A tryptophan in a loop is the most distinctive residue of this site on the DUF4352 domain-containing protein of Mycobacteroides abscessus. The site also offers two methionines, a phenylalanine and a short helical stretch, with polar residues among them. Every structure and effect described here is a model's prediction, untested by experiment.

Target sequence: MRDGKFAFVVTQVERPGKTVGAANNQFMQEDAQGEWIVIHMTVTNIGKVSQSFWPSAQVLKVGDKSYESSSLAAMYLDSSHTDINPGNSIQVRVPFDVPEGAQPNKIILHDSSLSGGAAVTL

Starting binder, a 90-residue minibinder: GKATLTFRLDFEKFSSDFELAYTVKLILKLAKKQGISAKLYEKSDEPESVFVSIEVDREGMSVEENKEYLYQVFVEPFLSYKNLEIKIEN

Predicted complex (target, then binder):
Amino acid sequence: MRDGKFAFVVTQVERPGKTVGAANNQFMQEDAQGEWIVIHMTVTNIGKVSQSFWPSAQVLKVGDKSYESSSLAAMYLDSSHTDINPGNSIQVRVPFDVPEGAQPNKIILHDSSLSGGAAVTL
Amino acid sequence: GKATLTFRLDFEKFSSDFELAYTVKLILKLAKKQGISAKLYEKSDEPESVFVSIEVDREGMSVEENKEYLYQVFVEPFLSYKNLEIKIEN
């Protein structure tokens, strides 16, 4: 799936439960209000110039409801802001705090917070 | 004992104003999560930079314990960032 300068491939939908974070640092943990859904994906820069990937620009859909990614949880998962050179790919994990038992049906993927995004059915 | 952490963000090291503002927001969110006041400021003799300072003096904690706390909370999340200068004092 494509949006502007990026191609996206969702590789896993993970449900780790209530808490995500870095294994070796007790202060780098986030509790969800509901539960975490972590979307694993490969992001490829298909453009001609370096382009930033922003976890905070990605939107998870559960029916007609939209959820933005948690910026601190993304940082703790080492999926903070990353520049990607042309032709390169990165692996990212993008966390979303959703109601318990929520069944996401798609994700809207962006190359910036201002783009219209590309929908990927989950 | 009191320990202070300072972030220095040089404008030239950020690819955009948005990236700089986003990074400042992350620092402030970390402070808010811990219930700590953070001070965003500029220095008149360093107009190319902005600064965020964070000061802790947790009850019953030594300077060294407070420095380790600041390192774990504020330094470790940013170790991969190449556009920040971070200094812990006292």

The binder meets the target with its first helix, its second helix and the loop that follows. Mutations are always in the binder, and each candidate is made from and compared with the baseline, the best design so far.

In the first helix, Lys29 hydrogen-bonds to the target's Ser71 and rests on its Leu72, while Leu30 lies against the target's Leu72 and Tyr76. What is the effect of Lys29Leu with Leu30Gln on affinity? Predicted affinity falls sharply, and no reliable binding pose emerges. Losing a hydrogen-bond donor and putting a polar group on a greasy patch could each be responsible.

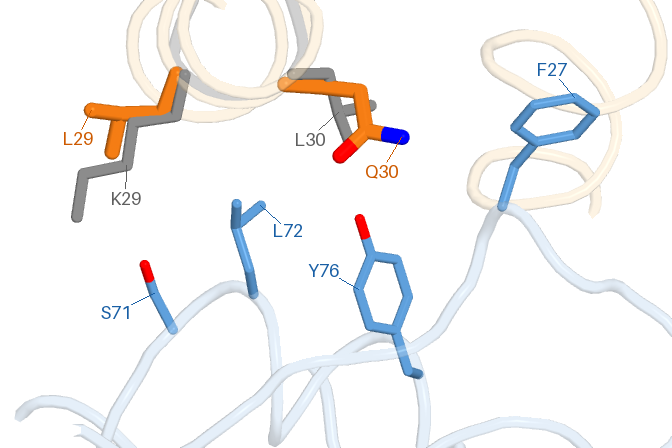
Lys29Leu and Leu30Gln overlaid on the baseline's pose near the target's Ser71, Leu72 and Tyr76, with old side chains gray, new ones orange and target residues blue. In every panel, a dashed line is a polar contact in that particular model; the description keeps to bonds found in a majority of the models.

Pro77, in the loop after the second helix, sits against the target's Met28 and Met75. Is the Pro77Ala version a better binder than the baseline? No, it is predicted to be poorer. Alanine reaches only Met75, and it probably lacks both the nonpolar surface and the backbone restraint of the proline ring.

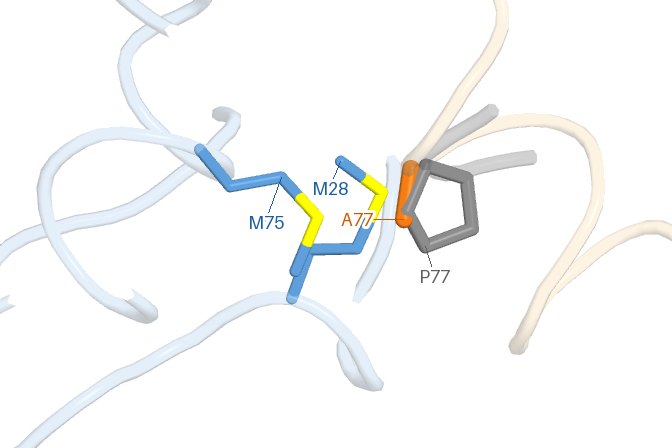
Pro77Ala with the target's Met28 and Met75.

Leu26, in the first helix, contacts the target's Ser71 and Met75. Gln72, in the second, lies on the target's Phe27 and makes a backbone hydrogen bond to its Asn25. Which direction does binding move with Leu26Met and Gln72Ala? Steeply downward, by prediction, with no dependable placement on the target. Methionine is more flexible than leucine and alanine offers Phe27 less surface, but their effects cannot be separated.

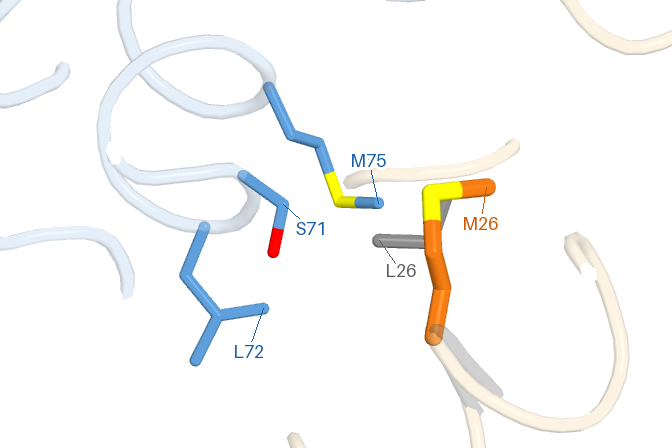
Leu26Met overlaid on the baseline's pose beside the target's Ser71, Leu72 and Met75.

The binder's Val56, in the third strand, has no lasting contact with the target. What consequence does Val56Ile have? Essentially none for predicted binding. Isoleucine also stays clear of the target, and the fold apparently tolerates the extra carbon.

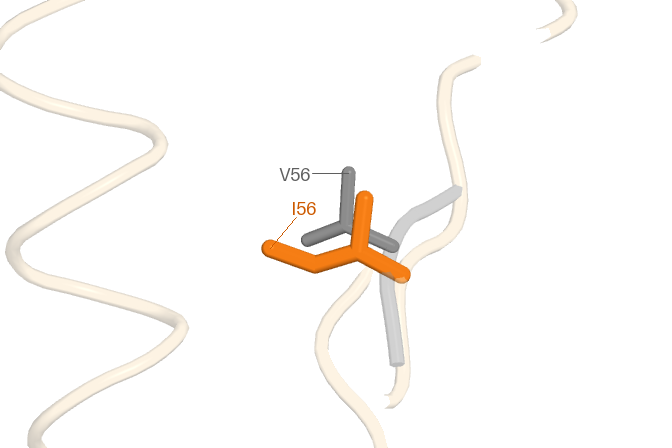
Val56Ile, with no target residue near enough to draw.

Lys33, in the first helix, forms a salt bridge with the target's Glu30 and hydrogen-bonds to its Tyr76 and the backbone of its Gln29. Would Lys33Ala, joined by Leu26Gln over the target's Ser71 and Met75, tighten or loosen the grip? Loosen it greatly, the model suggests, leaving the pose uncertain. Alanine can make none of lysine's polar links, and glutamine is a less natural partner for methionine, so either may contribute.

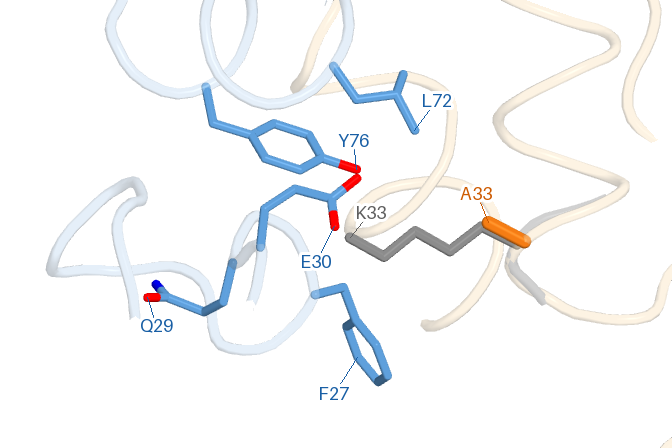
Lys33Ala overlaid on the baseline's pose near the target's Gln29, Glu30 and Tyr76.

Would Pro77Arg, replacing the ring that rests on the target's Met28 and Met75, outcompete the baseline? No, it is predicted to lose badly, and no convincing complex forms. A long, charged side chain probably fits poorly against these two nonpolar residues.

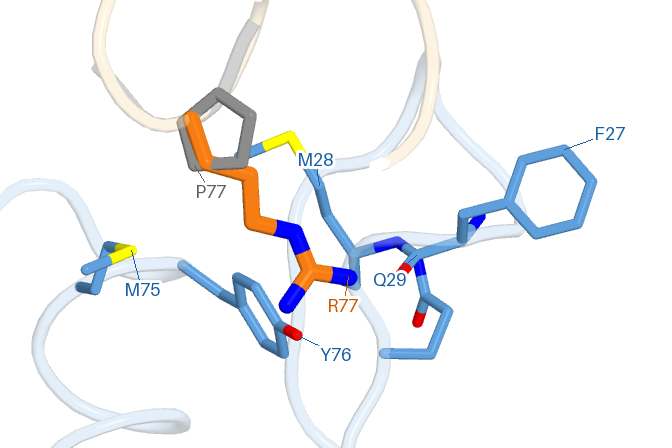
Pro77Arg overlaid on the baseline's pose near the target's Met28, Met75 and Tyr76.

Phe18, in the first helix, leans on the target's Trp54. How does Phe18Trp affect affinity? There is no discernible predicted effect. The larger ring keeps no consistent contact with the target, which suggests that this aromatic pairing contributes little.

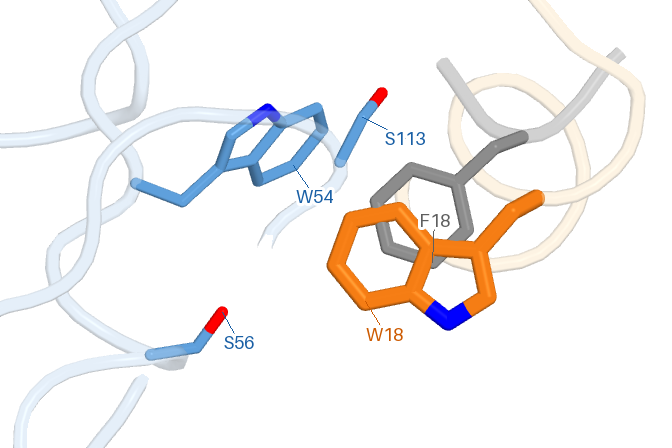
Phe18Trp with the target's Trp54, Ser56 and Ser113.

Its neighbor Glu19 lies against the target's Trp54 and His81. Is the Glu19Asp version a better binder? No, the two are predicted to be on par. Aspartate hydrogen-bonds to the target's Ser52 and Trp54 but comes close to its negatively charged Asp83, so gains and costs may cancel.

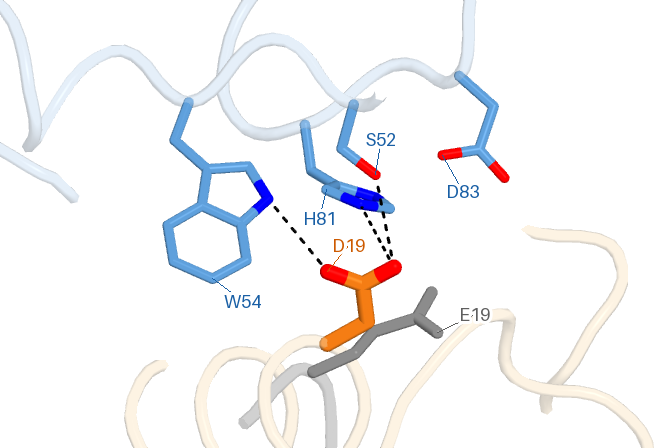
Glu19Asp with the target's Ser52, Trp54, His81 and Asp83.

Which way does binding move when Leu30Phe replaces the leucine on the target's Leu72 and Tyr76? Downward, in the prediction. Phenylalanine keeps both contacts and adds the target's Met75, but hydrogen bonds disappear from Lys33 to the target's Tyr76, and from Gln72 and Glu76 to its Asn25. The bulky ring may push the surrounding interface out of alignment.

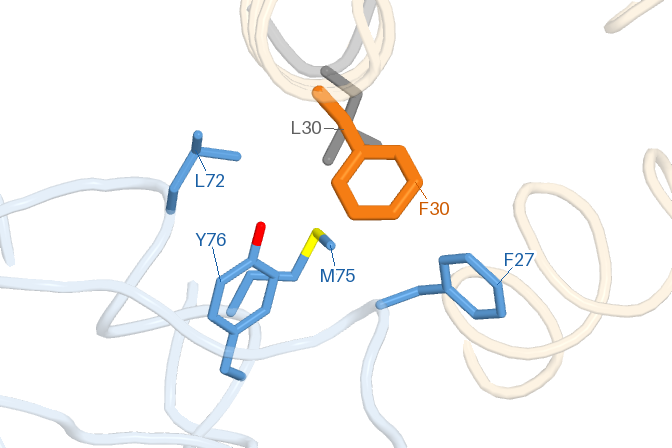
Leu30Phe with the target's Phe27, Leu72, Met75 and Tyr76.

In the binder's loop, Glu76 hydrogen-bonds to the target's Asn25, next to Pro77 on the two methionines. What follows from Glu76Ser with Pro77Ile? Computed binding becomes much weaker, with no trustworthy pose. The earlier substitutions make loss of the proline the likelier cause, though this pair does not prove it.

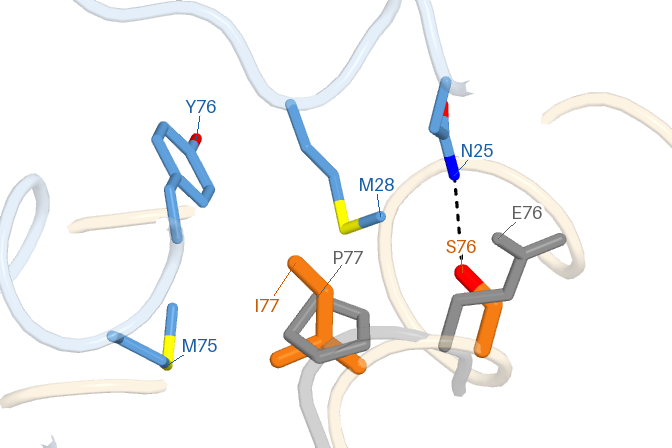
Glu76Ser and Pro77Ile with the target's Asn25, Met28, Met75 and Tyr76.

Neither Val24 in the binder's first helix nor Ile54 in its third strand keeps contact with the target. Would Val24Ala with Ile54Val tighten or loosen the grip? Loosen it, by prediction. Both positions remain off the interface, while Lys33 gains contact with the target's Leu72 and Leu30 loses its contact with the target's Tyr76. The smaller side chains may weaken the binder's internal support for the helix.

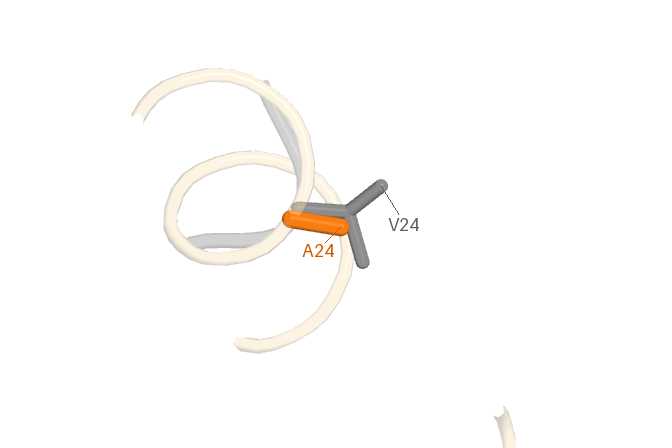
Val24Ala, with no target residue near enough to draw.

Would Glu76Ala, changing only the loop residue that hydrogen-bonds to the target's Asn25, outcompete the baseline? Yes, the model expects it would, and this candidate becomes the baseline. Alanine only grazes the target's Asn25 and Met28, while the binder's Gln72 gains another hydrogen bond to Asn25. Glutamine may satisfy that partner without the cost of drawing a charge out of water.

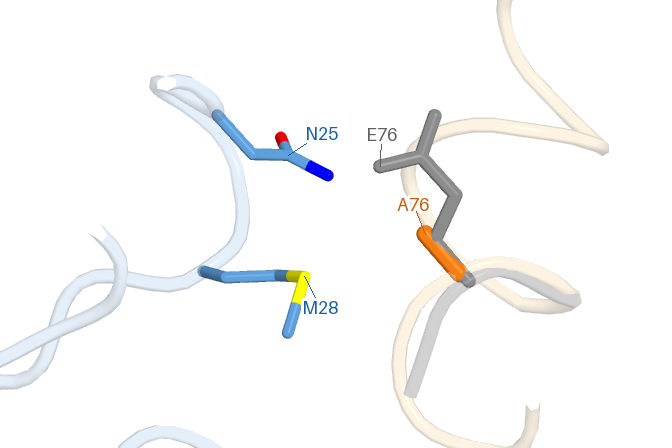
Glu76Ala with the target's Asn25 and Met28.

Ser49, in the third strand, has no regular target contact, while Pro77 still rests on the target's methionines. What does Ser49Ala with Pro77Ala do to affinity? Predicted affinity decreases. Ala49 stays off the target and Ala77 touches both methionines, but Leu30 loses the target's Tyr76. If position 77 is responsible, the ring's shape or stiffness may matter beyond simple contact.

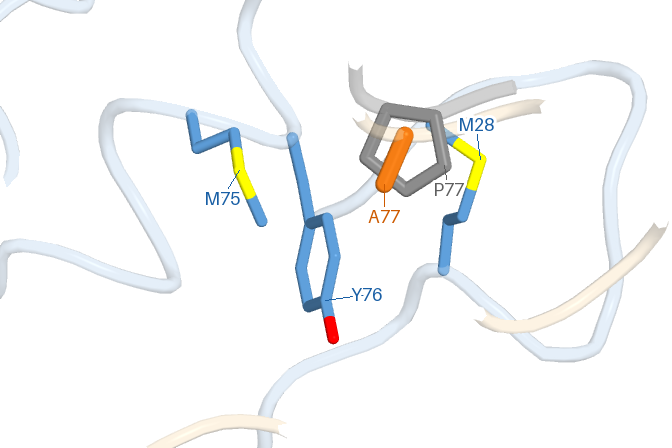
Pro77Ala with the target's Met28, Met75 and Tyr76.

Lys33 links to the target's Gln29, Glu30 and Tyr76, and Tyr69 in the second helix lies on the target's Phe27. Is a version with Lys33Arg and Tyr69Met a better binder? No, it is predicted to be far poorer, without a credible pose. Arginine keeps the charge but changes the hydrogen-bond geometry, and methionine gives up an aromatic ring. Either could be the problem.

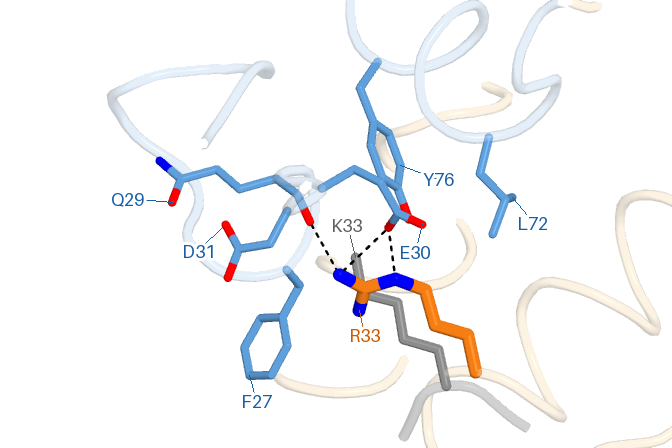
Lys33Arg near the target's Gln29, Glu30, Asp31 and Tyr76.

With Ala76 beside the proline that meets the target's Met28 and Met75, which direction does Pro77Ala alone move binding? Downward, according to the model. Alanine retains only Met75, and Leu30 parts from the target's Tyr76. Proline appears to help seat the binder whichever of the two neighbors precedes it.

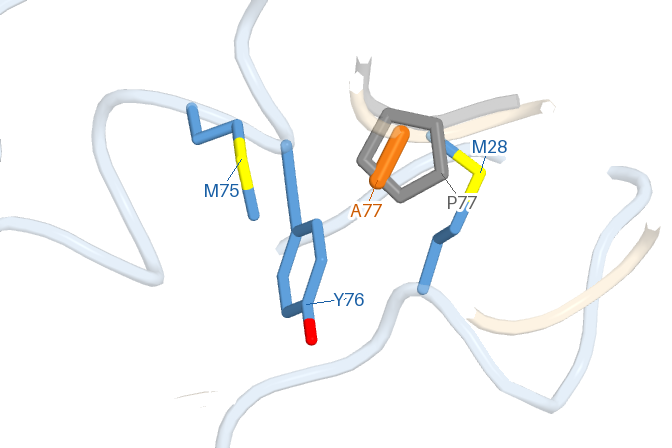
Pro77Ala with the target's Met28, Met75 and Tyr76.

In this baseline, Glu19 contacts the target's Trp54 and His81 and hydrogen-bonds to the histidine, while Gln34, also in the first helix, brushes the target's Phe27. What consequence do Glu19Ile and Gln34Val have? Binding is predicted to weaken. Isoleucine keeps only Trp54, valine has no lasting target contact, and Leu30 loses the target's Tyr76. The missing hydrogen bond may matter, as may adding two beta-branched residues, which helices tend to disfavor.

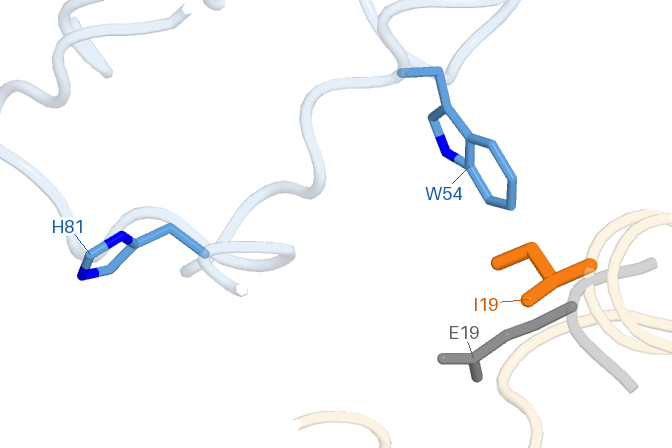
Glu19Ile with the target's Trp54 and His81.

Leu30 lies on the target's Leu72, Met75 and Tyr76 in this baseline, and the binder's loop residue Tyr81 hydrogen-bonds to the target's Ser80. Would Leu30Val with Tyr81Phe tighten or loosen the grip? Tighten it, the model predicts, and both mutations are kept. Valine only skims leucine's three partners, while phenylalanine settles against the target's Met75 and Ser80. The binder's Tyr22 gains contact with the target's Ser71, and Lys33 rests against the target's Tyr76 instead of hydrogen-bonding to it. Less bulk and a more nonpolar ring may allow a snugger fit, though neither mutation can be credited alone.

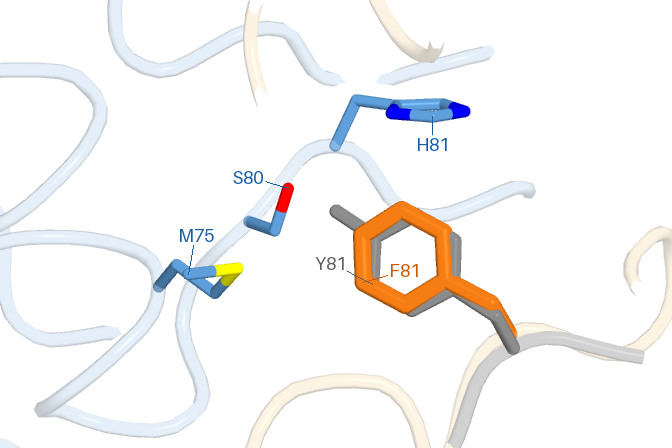
Tyr81Phe with the target's Met75, Ser80 and His81.

The best design overall carries Leu30Val, Glu76Ala and Tyr81Phe. It is predicted to bind far better than the starting binder, with a confidently modelled interface.

Final sequence: GKATLTFRLDFEKFSSDFELAYTVKLILKVAKKQGISAKLYEKSDEPESVFVSIEVDREGMSVEENKEYLYQVFVAPFLSFKNLEIKIEN

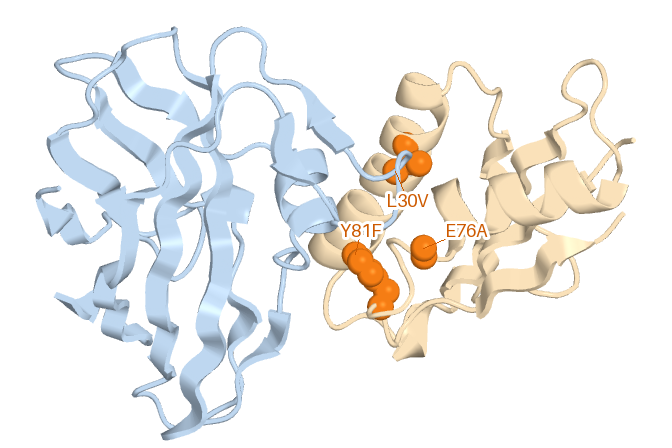
The whole final complex, with the target pale blue, the binder pale orange and the side chains that differ from the start as orange spheres.

For this target, the predictions favor nonpolar cover for its Met75, supplied by the binder's Leu26, Pro77, Phe78 and Phe81. Proline at 77 has the clearest support, since every candidate replacing it fares worse. The binder's Tyr69, Gln72 and Val73 cover the target's Phe27, and Gln72 also hydrogen-bonds to its Asn25, with alanine preferred over glutamate at binder position 76. Lys29 and Lys33 provide polar links to the target's Ser71, Gln29 and Glu30 and appear worth keeping, although they were changed only in paired mutations.

Binder position 30 seems to suit a modest aliphatic side chain. Around the target's Trp54, which Tyr22 also touches, there is more latitude: phenylalanine or tryptophan serves at binder position 18, and either acidic residue at 19. The predictions argue against a bulky ring at 30, a long charged side chain at 77, and trimming the binder's Val24 and Ile54 together, even though neither holds onto the target.